The target was the bacterial divalent-cation tolerance protein CutA.

Target sequence: MSPTASTQEVVTLLTAAPGMEEAKRIARSLVSERLAACANVIPGVLSVYWWEGQVQEEQEAMLVIKTTAAQVNALETRLVELHPYDVPELLSIPVTGGHPPYIAWVSSEVGG

Starting antibody Fv (heavy chain H: and light chain L:, each numbered sequentially): VH: EVKLVESGGGLVQPGGSLKLSCAASGINVGESYLSWVRQTPEKRLEWVAYITGGGGSTYYPDTVKGRFTISRDNAKNSLYLQMSSLRSEDTAMYYCARGDPPLKNGRIMGVWGAGTTVTVSS VL: DIQMTQSPSSLSASLGGKVTITCKASQDVRHKLAWYQHKPGKGPRLLIQYTTILAPDIPSRFTGSGSGRDYSFSISNLEPEDIAIYYCLQVRIGMTFGGGTQLEIK

The predicted pose of the binder on its target:
Amino acid sequence: MSPTASTQEVVTLLTAAPGMEEAKRIARSLVSERLAACANVIPGVLSVYWWEGQVQEEQEAMLVIKTTAAQVNALETRLVELHPYDVPELLSIPVTGGHPPYIAWVSSEVGG
Amino acid sequence: EVKLVESGGGLVQPGGSLKLSCAASGINVGESYLSWVRQTPEKRLEWVAYITGGGGSTYYPDTVKGRFTISRDNAKNSLYLQMSSLRSEDTAMYYCARGDPPLKNGRIMGVWGAGTTVTVSS
Amino acid sequence: DIQMTQSPSSLSASLGGKVTITCKASQDVRHKLAWYQHKPGKGPRLLIQYTTILAPDIPSRFTGSGSGRDYSFSISNLEPEDIAIYYCLQVRIGMTFGGGTQLEIK
Repeated sequence: MSPTASTQEVVTLLTAAPGMEEAKRIARSLVSERLAACANVIPGVLSVYWWEGQVQEEQEAMLVIKTTAAQVNALETRLVELHPYDVPELLSIPVTGGHPPYIAWVSSEVGG
Repeated sequence: EVKLVESGGGLVQPGGSLKLSCAASGINVGESYLSWVRQTPEKRLEWVAYITGGGGSTYYPDTVKGRFTISRDNAKNSLYLQMSSLRSEDTAMYYCARGDPPLKNGRIMGVWGAGTTVTVSS
Repeated sequence: DIQMTQSPSSLSASLGGKVTITCKASQDVRHKLAWYQHKPGKGPRLLIQYTTILAPDIPSRFTGSGSGRDYSFSISNLEPEDIAIYYCLQVRIGMTFGGGTQLEIK
């Protein structure tokens, strides 16, 4: 009984979108489909990376998505379907603690 | 500034062959997807071939598969299209193009040449 | 294979006006869609990528929208240099251009 309770752990996912309109669309879809409790959209992200022998710089928007371990696989699948890139950034970070009423709220708002 | 220059177009009879070249300057294109796209006399744009970065995979639509071969020479920063068994329908302006980073989408073409004309006429 | 149906095939509008061009895909293209401008004697010019994102140095009077199978492209405050042929391009599975739209300004 106790081992199965851990499937409700909160998980944060990070992804970058090519701009605010794409980021807002993705956030709205994930929340309205109850795959995420919340998605923060952060504009003005400067992405710096190496490609073709040069450092590249471009502006993107970042999403910080809150969900549960039980939902994370479905969320990842859906995010890849929604994302306009071929190989989107998609990083999953387990949440090791937090404000208990907020943690409870995340767990209560996701799933079907 | 990044620049792509096509060459090798001309007049050829049906069944003939031509080799198009595209020289890149202002950037190393070794990691880029590179493409050939043609505009027909009816003003349609048609994808003809693309090649992925490195020593990459090649892709063709059915209309040219088996007749056209795309290749690249990264040491010369160049792209080629070998065309054989040419048909009147292959008459077009041929463009080379460089794609966006492959993780985003290497098939979106942000840099284009001005084109070279191929006329297949009997 | 994804087919793209672009409409209208030609279009005439007044300076300072607004036009809208549409593309319908035979299946979902997942926002992997771009819009190009093409003028005689030059290569095509990328205007919009990923449905809504302006390419570098493209003015904001060019806009894109849509989702799934249905996508739109608009030009507002039409200028004489906007006379061109416009194409959509899907890049989800291979590459497919729409049939093109010739814009005239009267």

All structures and binding effects described here were computed, not measured.

## Variant 1

H:Gly99→Asn with L:Lys32→Arg was predicted to be severely damaging. In the reference, the starting design, L:Lys32 of CDR-L1 lay against target Pro84, hydrogen-bonded to the Tyr85 backbone and formed a salt bridge with Asp86. H:Gly99 in CDR-H3 had no lasting contact. The variant could not be placed reliably, leaving either mutation a possible cause.

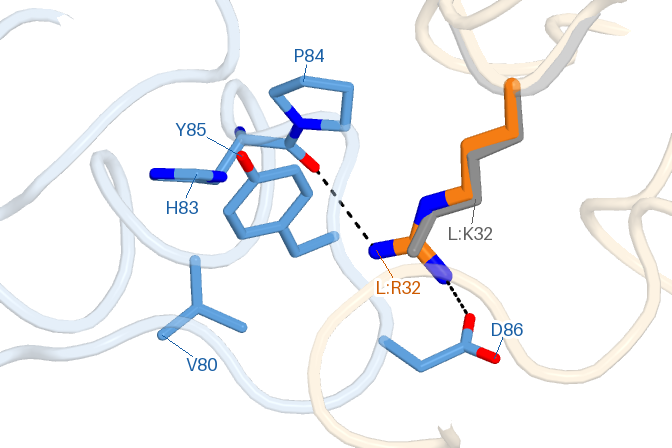
L:Lys32→Arg near target Pro84, Tyr85 and Asp86, with the old side chain gray, the new one orange and target residues blue. Here and below, any dashes link polar atoms that lie close in one sampled model; the text counts only contacts that most of the models share.

## Variant 2

Combining H:Glu31→Trp and L:Ile53→Asp gave far worse predicted binding. H:Glu31 in CDR-H1 had touched target Trp51 and Glu52, hydrogen-bonding to the latter's backbone, while L:Ile53 in CDR-L2 had covered Pro18, Gly19 and Glu22. No dependable pose emerged, though tryptophan's bulk or an aspartate facing Glu22 may have been at fault.

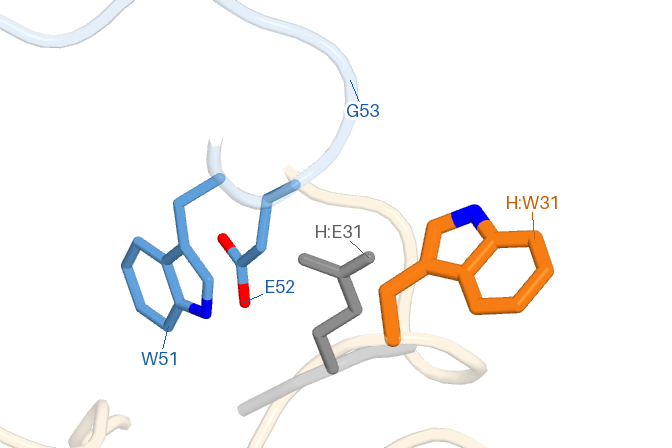
H:Glu31→Trp, overlaid on the reference pose, beside target Trp51, Glu52 and Gly53.

## Variant 3

H:Asp100→Glu plus L:Tyr50→Thr was predicted to be highly damaging. H:Asp100 in CDR-H3 had only grazed target Trp51, but L:Tyr50 in CDR-L2 had rested on Pro18, Pro84 and Tyr85. Aromatic rings pack well against proline, so losing this one was a plausible cause, although the variant's pose was uncertain.

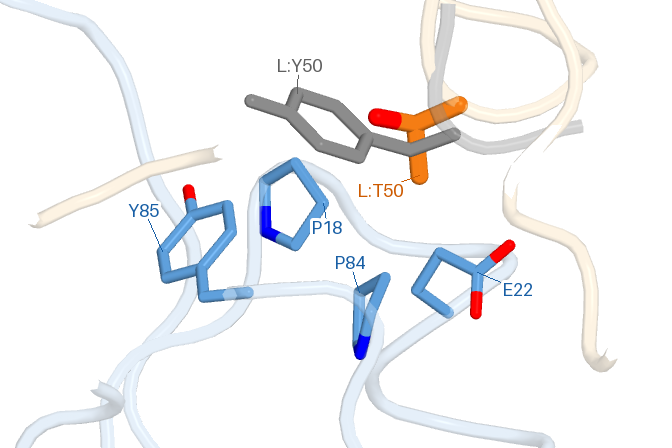
L:Tyr50→Thr among target Pro18, Pro84 and Tyr85.

## Variant 4

With H:Gly99→Glu alone, the antibody was predicted to bind far worse. The glycine had no steady contact to lose and the variant had no reliable pose, so contacts did not explain this. CDR-H3 may have needed glycine's small size or backbone freedom, which would also fit variant 1.

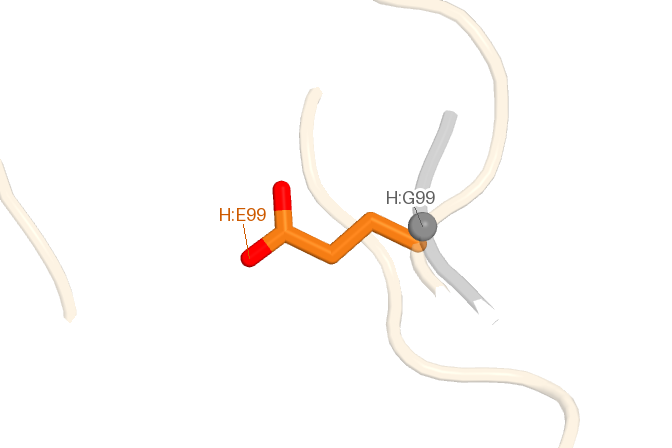
H:Gly99→Glu, with no target residue near enough to be drawn.

## Variant 5

L:His31→Ala and L:Tyr50→Met together were predicted to be very damaging. L:His31 in CDR-L1 had packed against and hydrogen-bonded to Glu22 and Arg25 on a target helix. Alanine's side chain cannot make such bonds, and methionine lacks tyrosine's flat ring. Either loss could have mattered; the complex was not modelled with confidence.

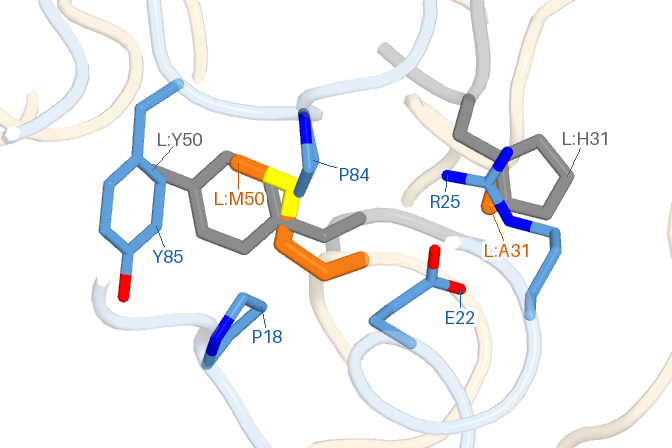
L:Tyr50→Met and L:His31→Ala near target Pro18, Glu22, Arg25, Pro84 and Tyr85.

## Variant 6

The pair H:Leu103→Thr and L:His31→Tyr was predicted to bind much worse. H:Leu103 in CDR-H3 had made backbone-to-backbone hydrogen bonds with target Asp86 and Val87 and leaned on Val87. Branched threonine might have disturbed that pairing, or tyrosine might have crowded the helix, but there was no trustworthy pose to check.

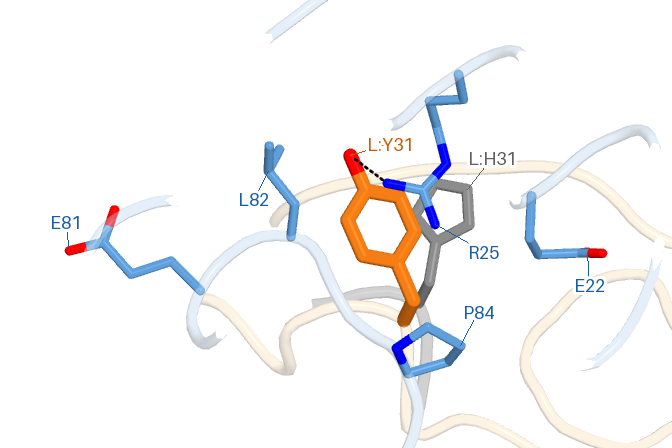
L:His31→Tyr beside target Glu22, Arg25, Leu82 and Pro84.

## Variant 7

H:Lys104→Met was predicted to be damaging. This CDR-H3 lysine had formed a salt bridge with target Glu58, lain against Tyr85 and bonded backbone-to-backbone with Asp86. The variant's placement was unresolved, but methionine keeps a long chain without the charge, suggesting that the charge mattered.

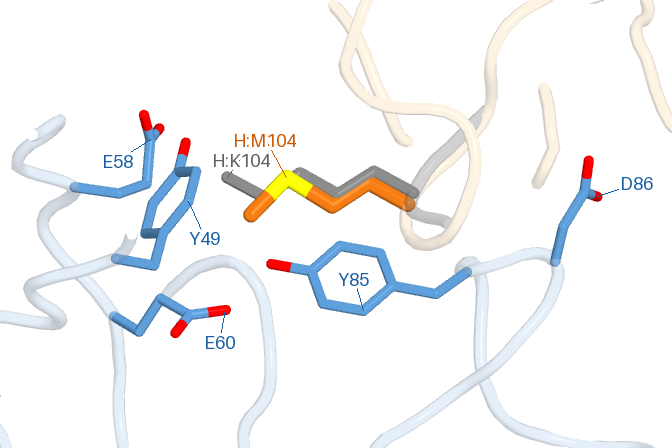
H:Lys104→Met near target Glu58, Glu60, Tyr85 and Asp86.

## Variant 8

H:Glu31→His with L:Ile53→Asn was predicted to be tolerated, with essentially no change. The histidine touched only target Glu52, giving up Trp51 and the backbone hydrogen bond. The asparagine left Gly19 and Glu22 but stayed on Pro18 and hydrogen-bonded to its backbone. The lost contacts were perhaps dispensable, or the effects cancelled. The starting design remained the reference.

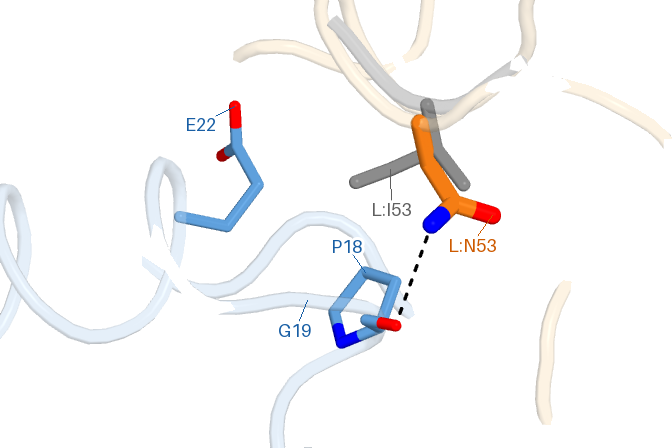
L:Ile53→Asn beside target Pro18, Gly19 and Glu22.

## Variant 9

L:Ile53→Ala was predicted to be advantageous. Alanine retained only the contact with target Pro18. Elsewhere, H:Lys104 gained packing on Glu58 and a salt bridge with Glu60, while L:Arg30 lost its packing on Glu81. Removing hydrophobic bulk beside Glu22, without adding a negative charge, may have let the antibody settle more favorably. This variant became the reference.

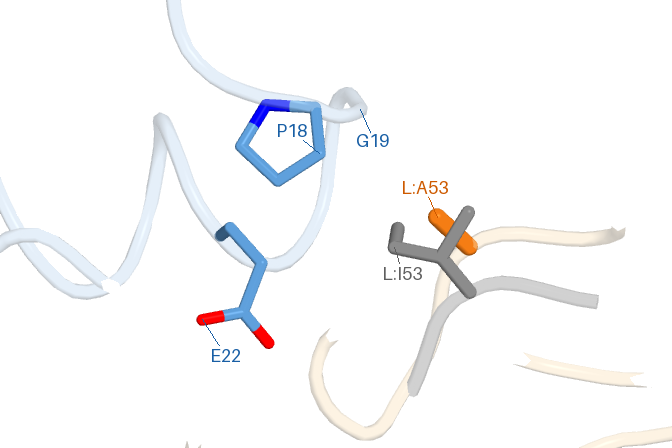
L:Ile53→Ala next to target Pro18, Gly19 and Glu22.

## Variant 10

Worse binding was predicted for H:Val29→Ile with H:Ser32→Asp, both in CDR-H1. Position 29 only brushed target Glu52 either way. Aspartate kept serine's backbone hydrogen bond to Glu52 but lost the side-chain one and brought like charges together. The H:Arg98 salt bridge to Glu52 also disappeared, making repulsion a likely contributor.

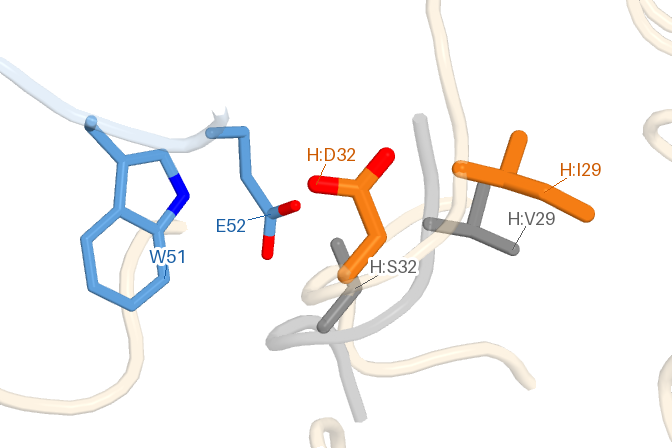
H:Ser32→Asp and H:Val29→Ile near target Trp51 and Glu52.

## Variant 11

H:Gly26→Tyr in CDR-H1 and L:Arg30→Tyr in CDR-L1 were jointly predicted to be strongly damaging. The heavy-chain tyrosine lost glycine's faint contact with target Gln54. The light-chain tyrosine packed against and hydrogen-bonded to Glu81, which arginine had only skimmed. H:Lys104 traded packing on Glu58 for Tyr49, and hydrogen bonds from H:Leu103 to the Asp86 backbone and from L:Lys32 to the Pro84 backbone vanished. Those central losses apparently outweighed the gain at the edge.

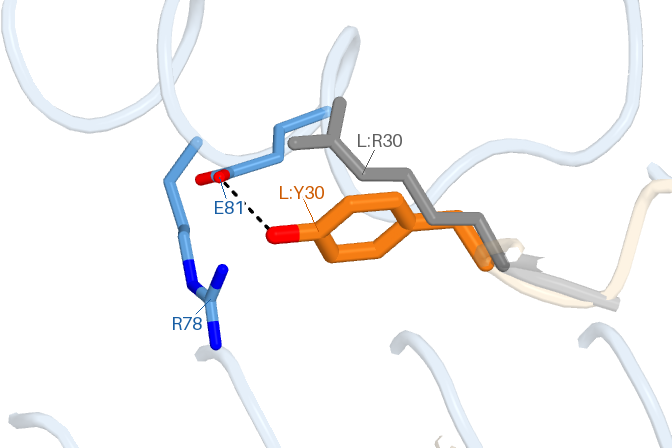
L:Arg30→Tyr beside target Arg78 and Glu81.

## Variant 12

A variant carrying H:Ser32→Arg and L:Thr52→His was predicted to bind worse. In CDR-L2, histidine preserved threonine's packing on target Glu21 and hydrogen bond to Glu22. The new arginine formed a salt bridge with Glu52, but H:Arg98 lost its own. As in variant 10, a larger residue at H:32 may have displaced an existing partner.

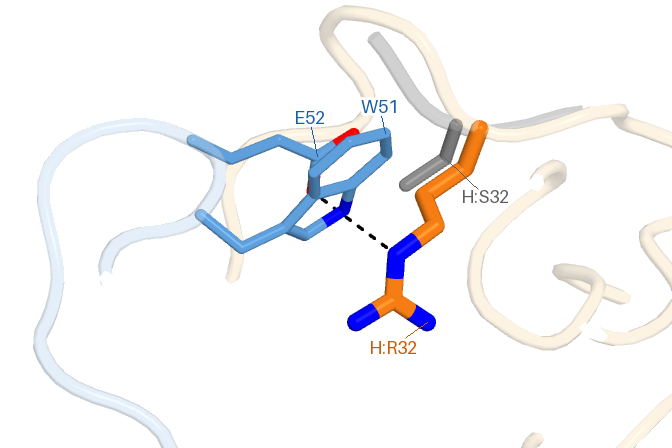
H:Ser32→Arg facing target Trp51 and Glu52.

## Variant 13

H:Asp100→Lys with L:His31→Asn was predicted to bind better. Asparagine kept the hydrogen bond to target Glu22 and packing on Arg25, dropping histidine's other contacts. Neither residue at H:100 touched the target steadily, though the charge reversal may have suited this acidic surface. H:Lys104 gained Tyr49 and L:Arg30 regained Glu81, while L:Lys32 lost its bond to the Pro84 backbone. The mutations' effects could not be separated, and both entered the reference.

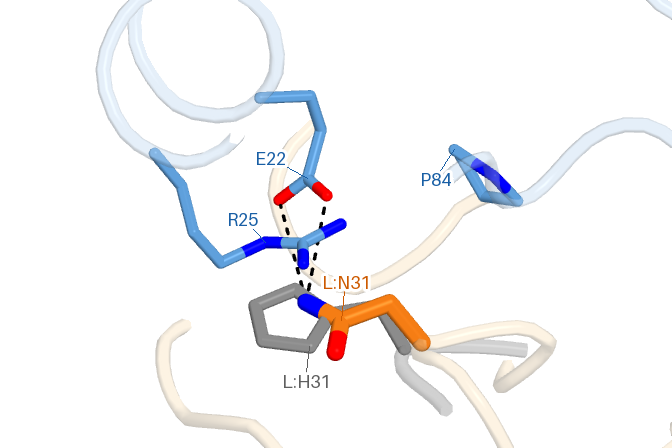
L:His31→Asn near target Glu22, Arg25 and Pro84.

## Variant 14

Two CDR-H3 mutations, H:Arg98→Lys and H:Leu103→Lys, were together predicted to be advantageous. H:Lys98 maintained the salt bridge with target Glu52, and H:Lys103 retained the backbone pairing with Asp86 and Val87 and the packing on Val87. H:Glu31 lost its contacts with Glu52, and H:Ser32 its backbone bond to that residue. The contacts did not account for the gain, though added positive charge might have helped. Both mutations were carried forward.

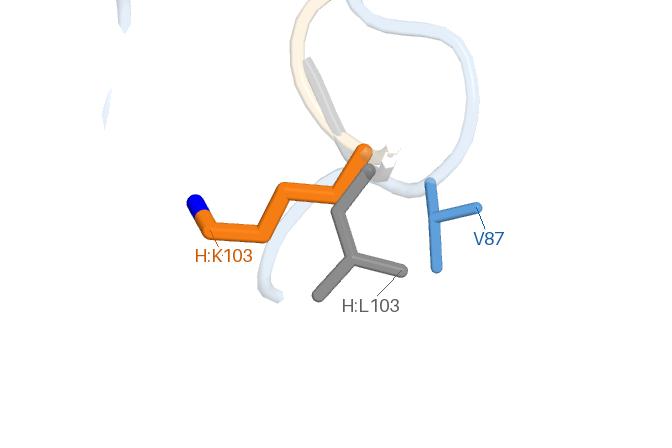
H:Leu103→Lys against target Val87.

## Variant 15

L:Tyr50→Asn on its own was predicted to bind far worse. Asparagine still reached target Pro18, Pro84 and Tyr85, but H:Asn105 lost its hydrogen bond to Asp86 and L:Ala53 slipped off Pro18. Consistent with variants 3 and 5, the broad ring seemed to fill this site and support neighboring contacts in a way that a small polar group could not.

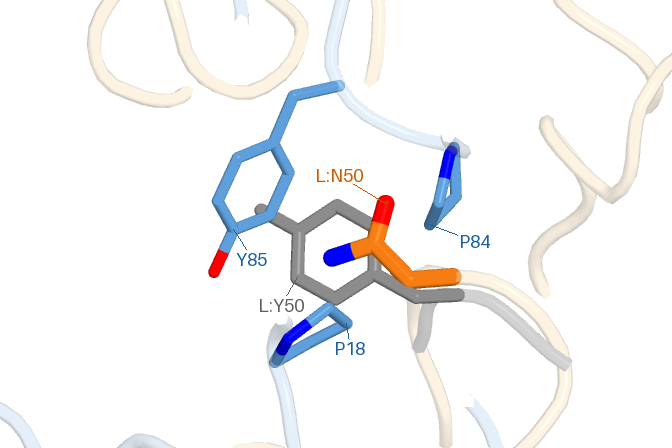
L:Tyr50→Asn among target Pro18, Pro84 and Tyr85.

## Variant 16

H:Ser32→Asn plus L:Asn31→Trp was predicted to be damaging. H:Asn32 touched target Glu52 without serine's hydrogen bond, and L:Trp31 lay on Arg25 and Leu82 without bonding to Glu22. H:Glu31 shifted from Trp51 to Glu52, and L:Lys32 gained bonds to the His83 and Pro84 backbones. These gains apparently did not make up for the hydrogen bonds lost to the glutamates.

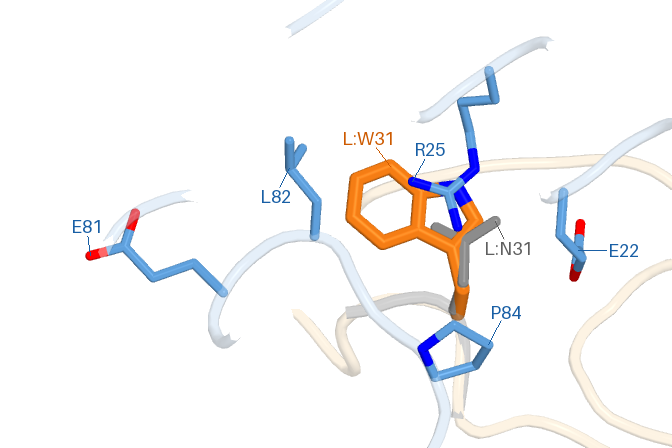
L:Asn31→Trp near target Glu22, Arg25 and Leu82.

## What the predictions favor

The best design was variant 14, carrying H:Arg98→Lys, H:Asp100→Lys, H:Leu103→Lys, L:His31→Asn and L:Ile53→Ala. It was predicted to bind far better than the starting design, with a moderately confident interface.

Final sequence: VH: EVKLVESGGGLVQPGGSLKLSCAASGINVGESYLSWVRQTPEKRLEWVAYITGGGGSTYYPDTVKGRFTISRDNAKNSLYLQMSSLRSEDTAMYYCAKGKPPKKNGRIMGVWGAGTTVTVSS VL: DIQMTQSPSSLSASLGGKVTITCKASQDVRNKLAWYQHKPGKGPRLLIQYTTALAPDIPSRFTGSGSGRDYSFSISNLEPEDIAIYYCLQVRIGMTFGGGTQLEIK

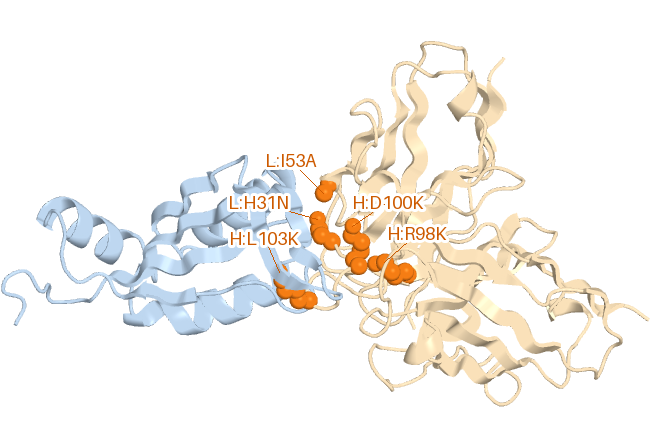
The final complex, with the target pale blue, the antibody pale orange and side chains that differ from the start as orange spheres.

The predictions favored positive and polar groups facing CutA's acidic residues: H:Lys98 and H:Ser32 at Glu52, H:Lys104 at Glu58 and Glu60, and H:Asn105, H:Arg107 and L:Lys32 at Asp86. The backbone of H:103 paired with target Asp86 and Val87, while H:Pro101 and H:Pro102 covered Trp51, although these prolines were never varied.

On the light chain, the models preferred the aromatic L:Tyr50 against target Pro18, Pro84 and Tyr85, a small residue at L:53, and compact hydrogen-bonding residues at L:31 and L:52 facing Glu22.

Single mutations argued most clearly against replacing H:Gly99, neutralizing H:Lys104 or removing the L:Tyr50 ring. Paired mutations suggested, less firmly, avoiding larger residues at H:32, bulky aromatics at L:31, and new negative charges beside the target's glutamates.